Minibinder variants against a bacterial DNA topoisomerase

The binder covers a mostly helical surface of a bacterial ATP-hydrolyzing DNA topoisomerase, where small and hydrophobic residues lie beside charged ones. The 82-residue minibinder meets it mainly through helices 2 and 3.

Target sequence, possibly a single domain: MKSFPPRSIPDVRDGLTREERVVLWMLGTLERERGGRNVPTAMLYGRVVEHIDISVPELQRILARFIGPQG

Starting binder: PPRPIISKERLAAAIRELKAYFDLAVRKRKLTGQDIAFNEMMISQLDDGHENGEPKDYLDYVYAINAFIKTLKEKIAAPDNQ

Structure prediction before any mutation:
């Protein structure tokens, strides 16, 4: 993946960080692959780490923001 | 290209390893209640995926397991202040 410009400038048009965009994009991709069936968090995370270096706490924060607390 | 296929036995071994690190982190009081709940949810999903899931998905589960084990190891190694 080509790098974005220096990480000091988030994309403000939708208020999402790069990590948030990747997670949401991957969730949508997996939902389509599964015919709209629920996507287990374990499956999502396993796919996301193939694309970006994201920590468990950061994944947890993103899921809490967009889906609700996971535990 | 097709993703590698992980055997059911290899996934089972990875899940056992995760559970061992989780149990250790709990016993050493290195996890918050939120950490515990999140790990329990993840383990439940992994157990279900192992028993009822499709082999093509096992690689995703193994990648997730590896990330969780790394986090648990870091918490176990952290100084005893929470």
């Amino acid at each position: 993946m080509k790098s974005f410009p220096p990480r000091s400038i988030p994309d403000v048009r939708d208020g999402l960080t790069r990590e948030e965009r990747v997670v949401l994009w991957m969730l949508g991709t997996l939902e389509r692959e599964r015919g709209g069936r629920n996507v287990p968090t374990a499956m999502l995370y396993g796919r996301v780490v193939e694309h970006i270096d994201i920590s468990v706490p950061e994944l947890q924060r993103i899921l809490a923001r967009f889906i609700g607390p996971q535990g | 290209p097709p993703r590698p296929i992980i055997s059911k036995e290899r996934l089972a071994a990875a899940i056992r390893e995760l559970k061992a690190y989780f149990d250790l982190a709990v016993r050493k009081r290195k996890l918050t209640g939120q950490d515990i709940a999140f790990n329990e949810m993840m383990i439940s999903q992994l157990d279900d995926g192992h028993e009822n899931g499709e082999p093509k998905d096992y690689l995703d589960y193994v990648y997730a397991i590896n990330a969780f084990i790394k986090t648990l190891k870091e918490k176990i190694a952290a100084p005893d202040n929470q």

All structures, and all judgments that a mutation strengthens, weakens or maintains binding, are computed rather than measured. Each trial mutates the baseline, the best design so far. Residues belong to the binder unless marked as the target's.

Trial 1. Gln45→Leu makes a far poorer predicted binder. On helix 2, Gln45 rests against target Pro40 and Thr41 and hydrogen-bonds to the backbone of target Thr41 and Ala42. The variant cannot be placed reliably, but leucine's side chain cannot form those bonds, which probably explains the loss.

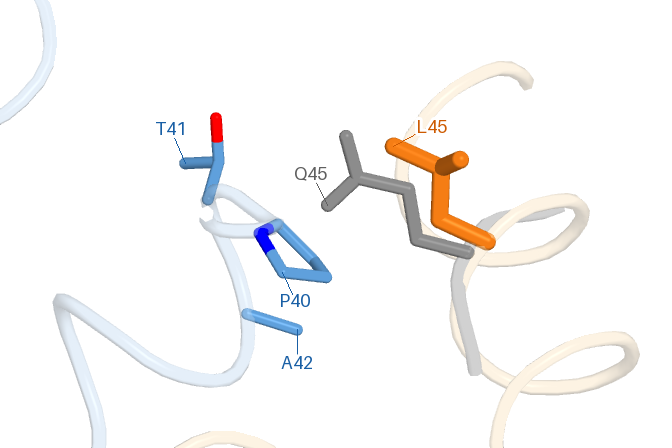
Gln45→Leu overlaid on the baseline pose, with the old side chain gray, the new one orange, and target Pro40, Thr41 and Ala42 blue. The close-ups each come from a single predicted structure, whose polar contacts are dashed; only those that persist from model to model count as bonds in the text.

Trial 2. With Asp60→Glu, computed binding goes down. Asp60, on helix 3, touches target Met43 and Gly46 and forms a salt bridge with target Arg47, close to the like charge of target Glu50. The new pose is uncertain. Since the charge is unchanged, glutamate's extra length is the likely problem.

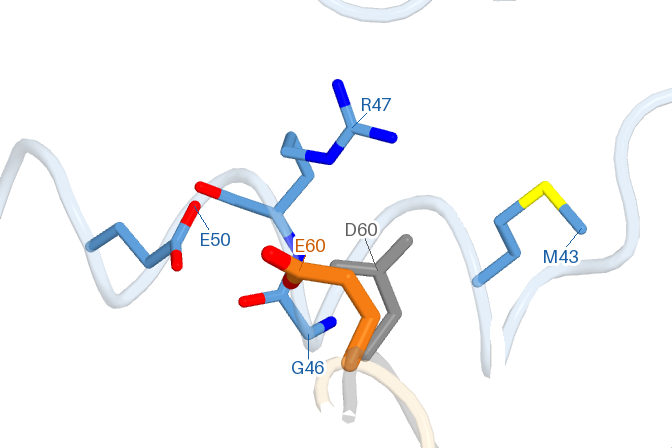
Asp60→Glu overlaid on the baseline pose, with target Met43, Gly46, Arg47 and Glu50.

Trial 3. Phe38→Lys is expected to hurt. The helix 2 ring lies against target Val56, Gln60, Leu63 and Gln70. No dependable pose emerges for lysine, whose charge may be unwelcome on this partly hydrophobic patch.

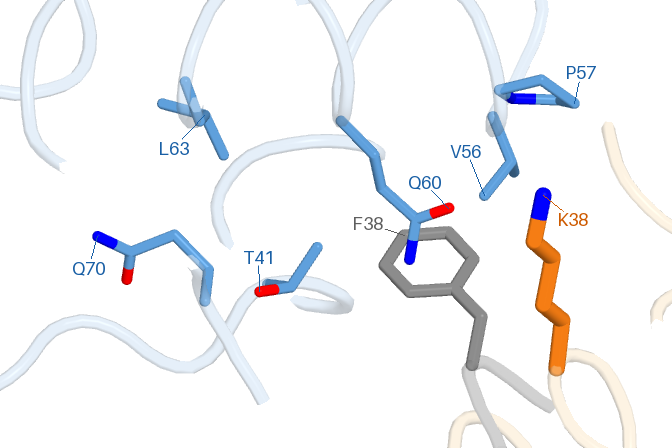
Phe38→Lys with target Val56, Gln60, Leu63 and Gln70.

Trial 4. After Ala64→Val, the modelled interface deteriorates sharply. The alanine methyl on helix 3 sits against target Ala42 and Tyr45. Valine's contacts cannot be assigned, but a branched side chain plausibly needs more room than this spot offers.

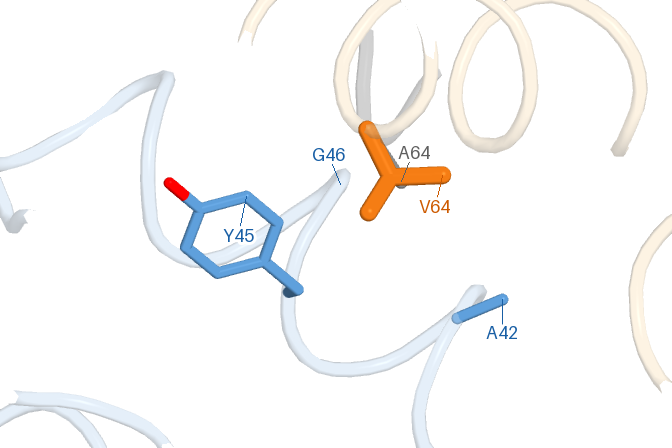
Ala64→Val with target Ala42, Tyr45 and Gly46.

Trial 5. The Leu46→Arg variant is much less likely to bind, by the model. Leu46 on helix 2 makes a nonpolar contact with target Ala42. The variant has no trustworthy placement, perhaps because a long, charged side chain is hard to bury against a methyl group.

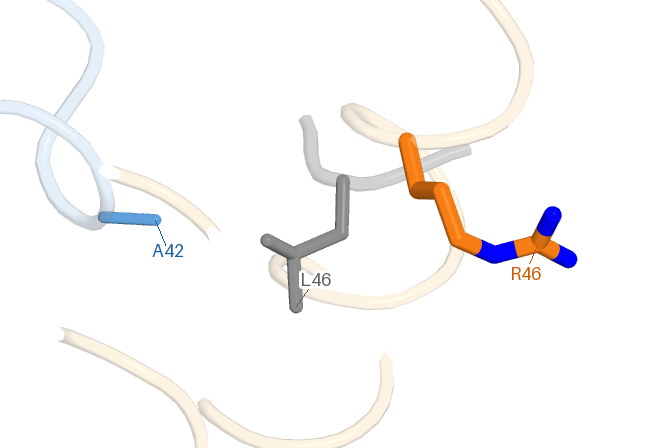
Leu46→Arg with target Ala42.

Trial 6. Met42→Gln leaves computed binding about level. Methionine on helix 2 touches target Thr41 and Ala42, while glutamine keeps only the former. Among other shifts, Gln45 loses its hydrogen bond to target Ala42 and Phe68 gains contact with that residue. The starting design remains the baseline.

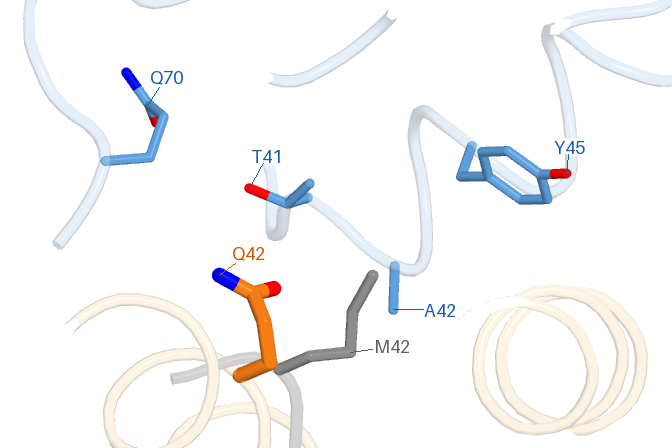
Met42→Gln with target Thr41, Ala42, Tyr45 and Gln70.

Trial 7. Arg3→Asn/Ala37→Ser gives a poorer predicted binder. Arg3, in a loop, lies against target Arg47 despite their like charges and forms a salt bridge with target Glu50. Ala37 on helix 2 touches target Gly71. Removing the bridge may be the cost, but the new pose is unresolved and neither mutation is tested alone.

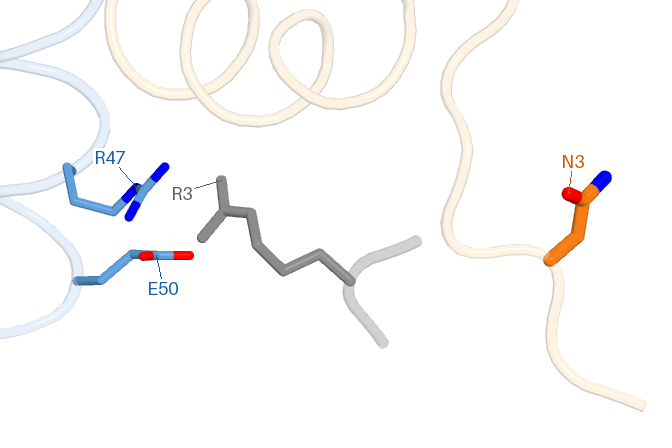
Arg3→Asn overlaid on the baseline pose, with target Arg47 and Glu50.

Trial 8. With Tyr63→Asn, the modelled interface improves greatly, and this variant becomes the baseline. Tyrosine on helix 3 leans on target Gly46 and Glu50. Asparagine stays against the glycine and hydrogen-bonds to both its backbone and the glutamate. Glycine leaves the target's backbone exposed, so a smaller side chain may settle there more easily than a bulky ring. The new bonds need not be the cause of the gain.

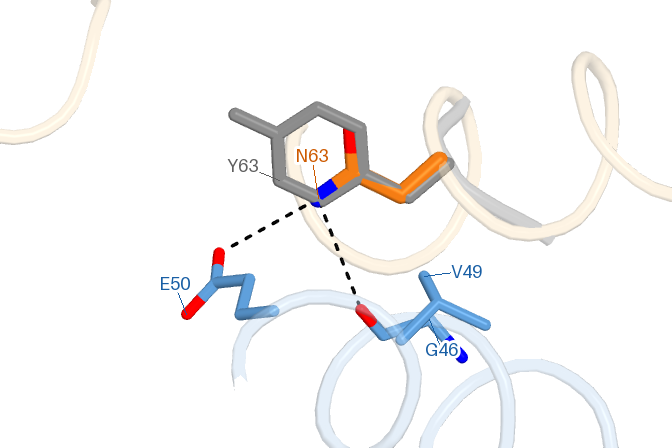
Tyr63→Asn with target Gly46, Val49 and Glu50.

Trial 9. Met42→Val sends computed binding steeply down. Methionine reaches target Thr41 and Ala42, whereas the shorter valine holds no consistent contact. Asp60 also leaves target Met43, and Asn63 loses its bond to target Gly46. In this baseline, valine apparently cannot replace the packing that methionine supplies.

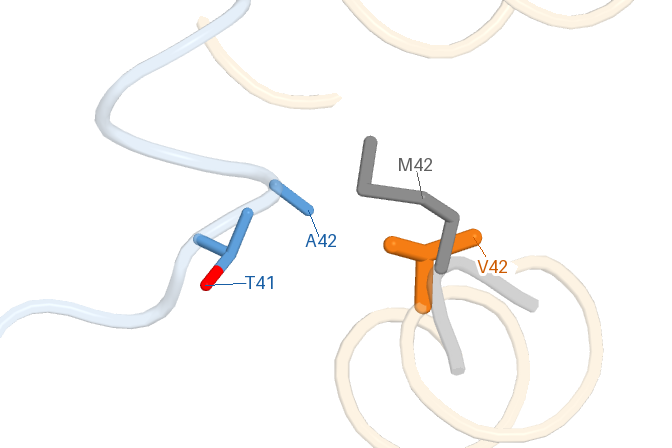
Met42→Val with target Thr41 and Ala42.

Trial 10. Phe38→Thr is expected to help, and it is carried forward. Phenylalanine here touches target Val56 and Gln60, and threonine keeps only the valine. Nearby, Met42 trades target Thr41 for target Tyr45 and Val56. A compact, uncharged residue may let helix 2 seat more comfortably, even while touching less itself.

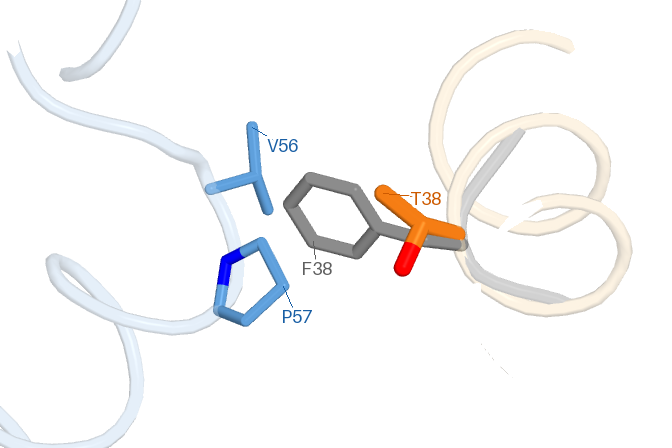
Phe38→Thr with target Val56 and Pro57, the old binder overlaid on the new pose.

Trial 11. Asp57→Gln/Ala67→Leu makes the design less likely to bind, by the model. Both positions are on helix 3. Gln57 retains contact with target Met43 but gives up aspartate's salt bridge to target Arg34. Leu67 meets target Tyr45 and Val49, as alanine does. Either the uncompensated loss of the bridge or the added bulk at position 67 could be responsible.

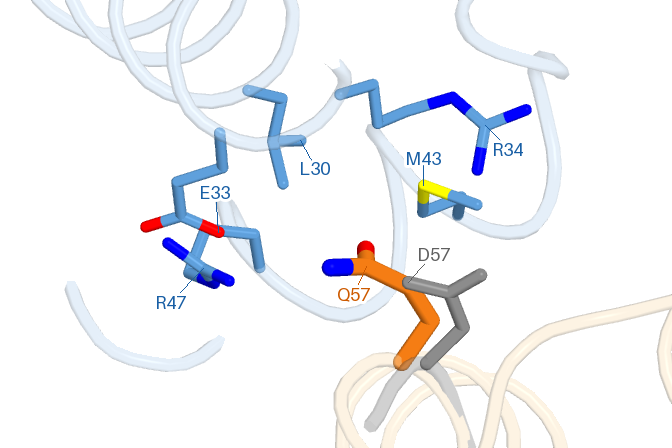
Asp57→Gln with target Leu30, Glu33, Arg34 and Met43.

Trial 12. With Asp57→Phe/Phe68→Leu, computed binding goes up, and both mutations enter the baseline. Phe57 also forfeits the salt bridge, but spreads across target Leu30, Glu33, Arg34 and Met43. An aromatic ring can cover both hydrophobic residues and the carbon stems of charged ones. Neighboring Lys56 gains a hydrogen bond to the backbone of target Glu33 and no longer sits near the like charge of target Arg34. Further along helix 3, Leu68 keeps target Tyr45 but loses target Val56. The broader packing at position 57 is a plausible explanation, although the two effects cannot be separated.

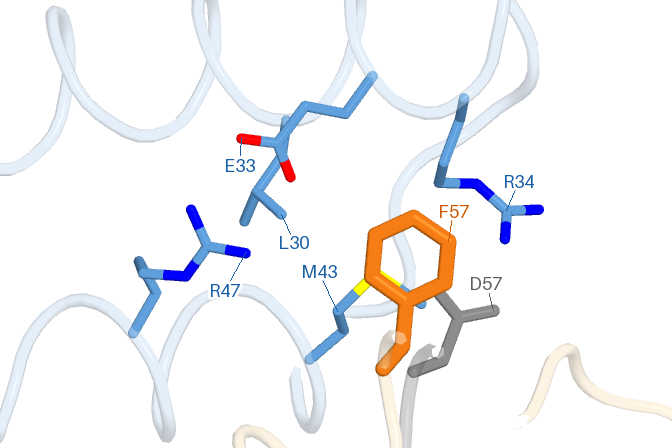
Asp57→Phe with target Leu30, Glu33, Arg34 and Met43.

Trial 13. Thr38→Ile yields a comparable predicted binder, so threonine stays. Isoleucine keeps the contact with target Val56 and adds target Pro57, while Met41 regains target Thr41. Both side chains are uncharged and branch near the backbone, suggesting that shape matters more here than threonine's hydroxyl.

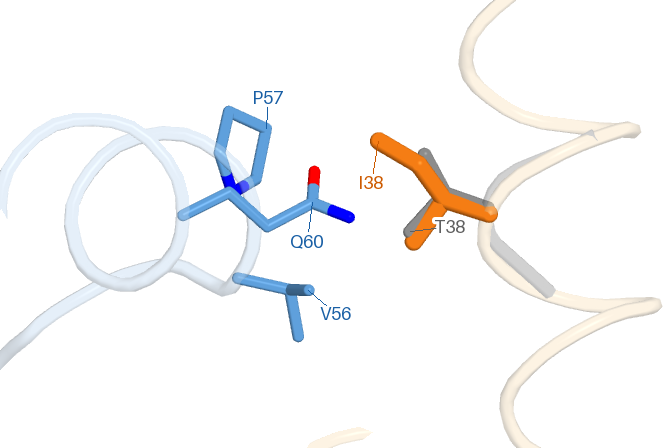
Thr38→Ile with target Val56, Pro57 and Gln60.

Trial 14. Ala64→Gln is expected to hurt badly. In this baseline, alanine only grazes target Ala42, Tyr45 and Gly46. Glutamine presses against the first two, but Thr38 and Met42 both lose target Val56, and Met42 also loses target Tyr45. As valine at this position also suggests, extra bulk probably wedges the surfaces apart.

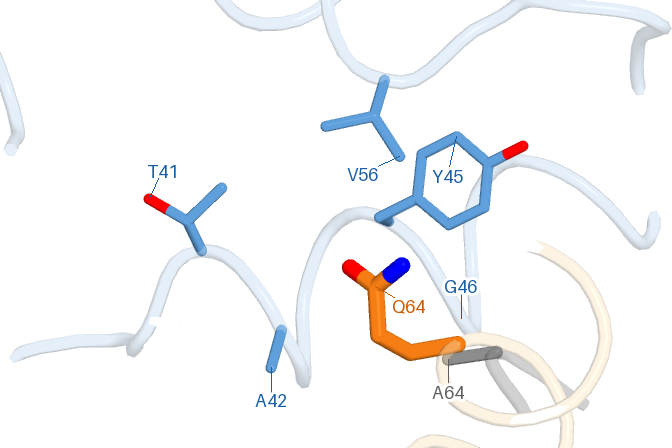
Ala64→Gln with target Ala42, Tyr45, Gly46 and Val56.

Trial 15. Ala67→Thr leaves the modelled interface about as good as before and is not retained. Either residue lies against target Tyr45 and Val49, and no other contacts change. The site seems to accept a modest increase in size without rewarding it.

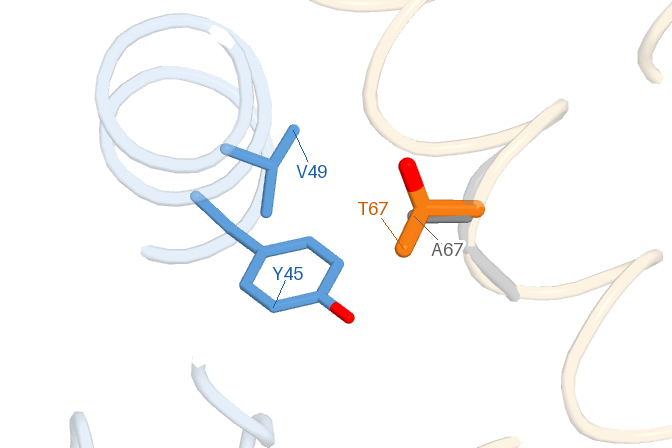
Ala67→Thr with target Tyr45 and Val49.

Trial 16. Met42→Val, repeated on the current baseline, holds computed binding roughly steady. Methionine now touches target Ala42, Tyr45 and Val56, and valine keeps the last of these. Meanwhile, Met41 picks up target Thr41 and Gln45 settles against target Ala42. Unlike in trial 9, valine finds a partner, possibly because the intervening mutations have reseated helix 2. The baseline keeps methionine.

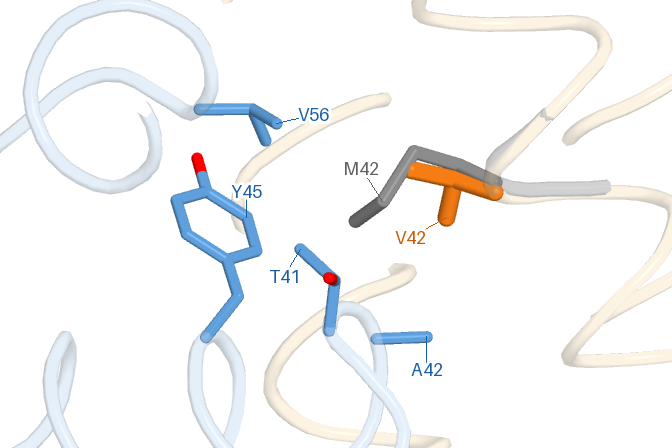
Met42→Val with target Thr41, Ala42, Tyr45 and Val56.

Trial 17. The Asn63→Met variant is about as likely to bind, by the model, and is not adopted. Methionine preserves the contacts with target Gly46 and Glu50 but lacks the hydrogen bond to the glutamate. That bond therefore looks dispensable, and the gain in trial 8 more likely reflects removal of the tyrosine ring.

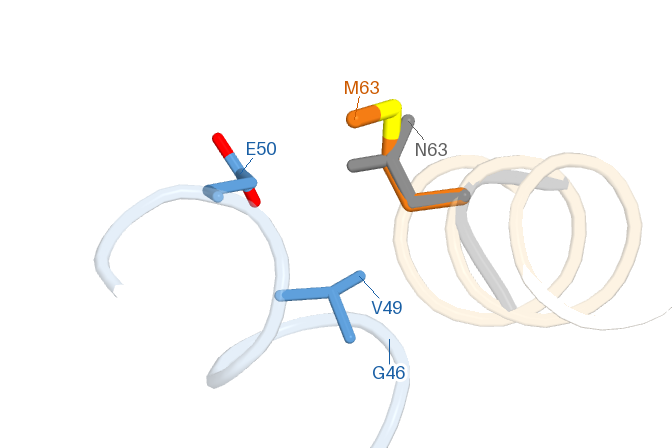
Asn63→Met with target Gly46, Val49 and Glu50.

The best design overall comes from trial 12. It carries Phe38→Thr/Asp57→Phe/Tyr63→Asn/Phe68→Leu and is a far better predicted binder than the start, with a confidently modelled interface.

Final binder: PPRPIISKERLAAAIRELKAYFDLAVRKRKLTGQDIATNEMMISQLDDGHENGEPKFYLDYVNAINALIKTLKEKIAAPDNQ

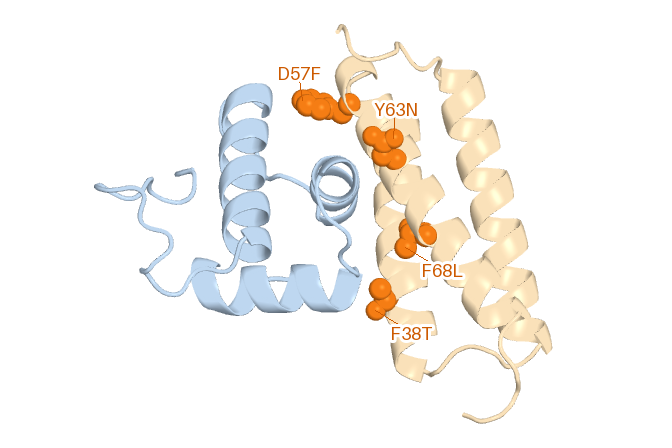
The final complex, with the target pale blue, the binder pale orange, and side chains that differ from the start as orange spheres.

Against this target, the predictions favor a close fit around target Thr41 to Glu50. Gln45 supplies an amide for the target's backbone, Leu46 a nonpolar contact with target Ala42, and Asp60 a short acidic partner for target Arg47. Position 64 does best as a tiny alanine, and position 63 prefers asparagine or flexible methionine to tyrosine.

Around that core, the predictions favor uncharged threonine or isoleucine at position 38, facing target Val56. They also support Phe57 together with Leu68, and keeping Arg3 near target Glu50, though that evidence comes from paired mutations. Position 67 accepts alanine or threonine. Methionine is a dependable choice at position 42, where tolerance of valine depends on the surrounding design. By the model, the changes to avoid are added bulk at position 64, positive charge at 38 or 46, a longer acid at 60, and loss of the hydrogen-bonding side chain at 45.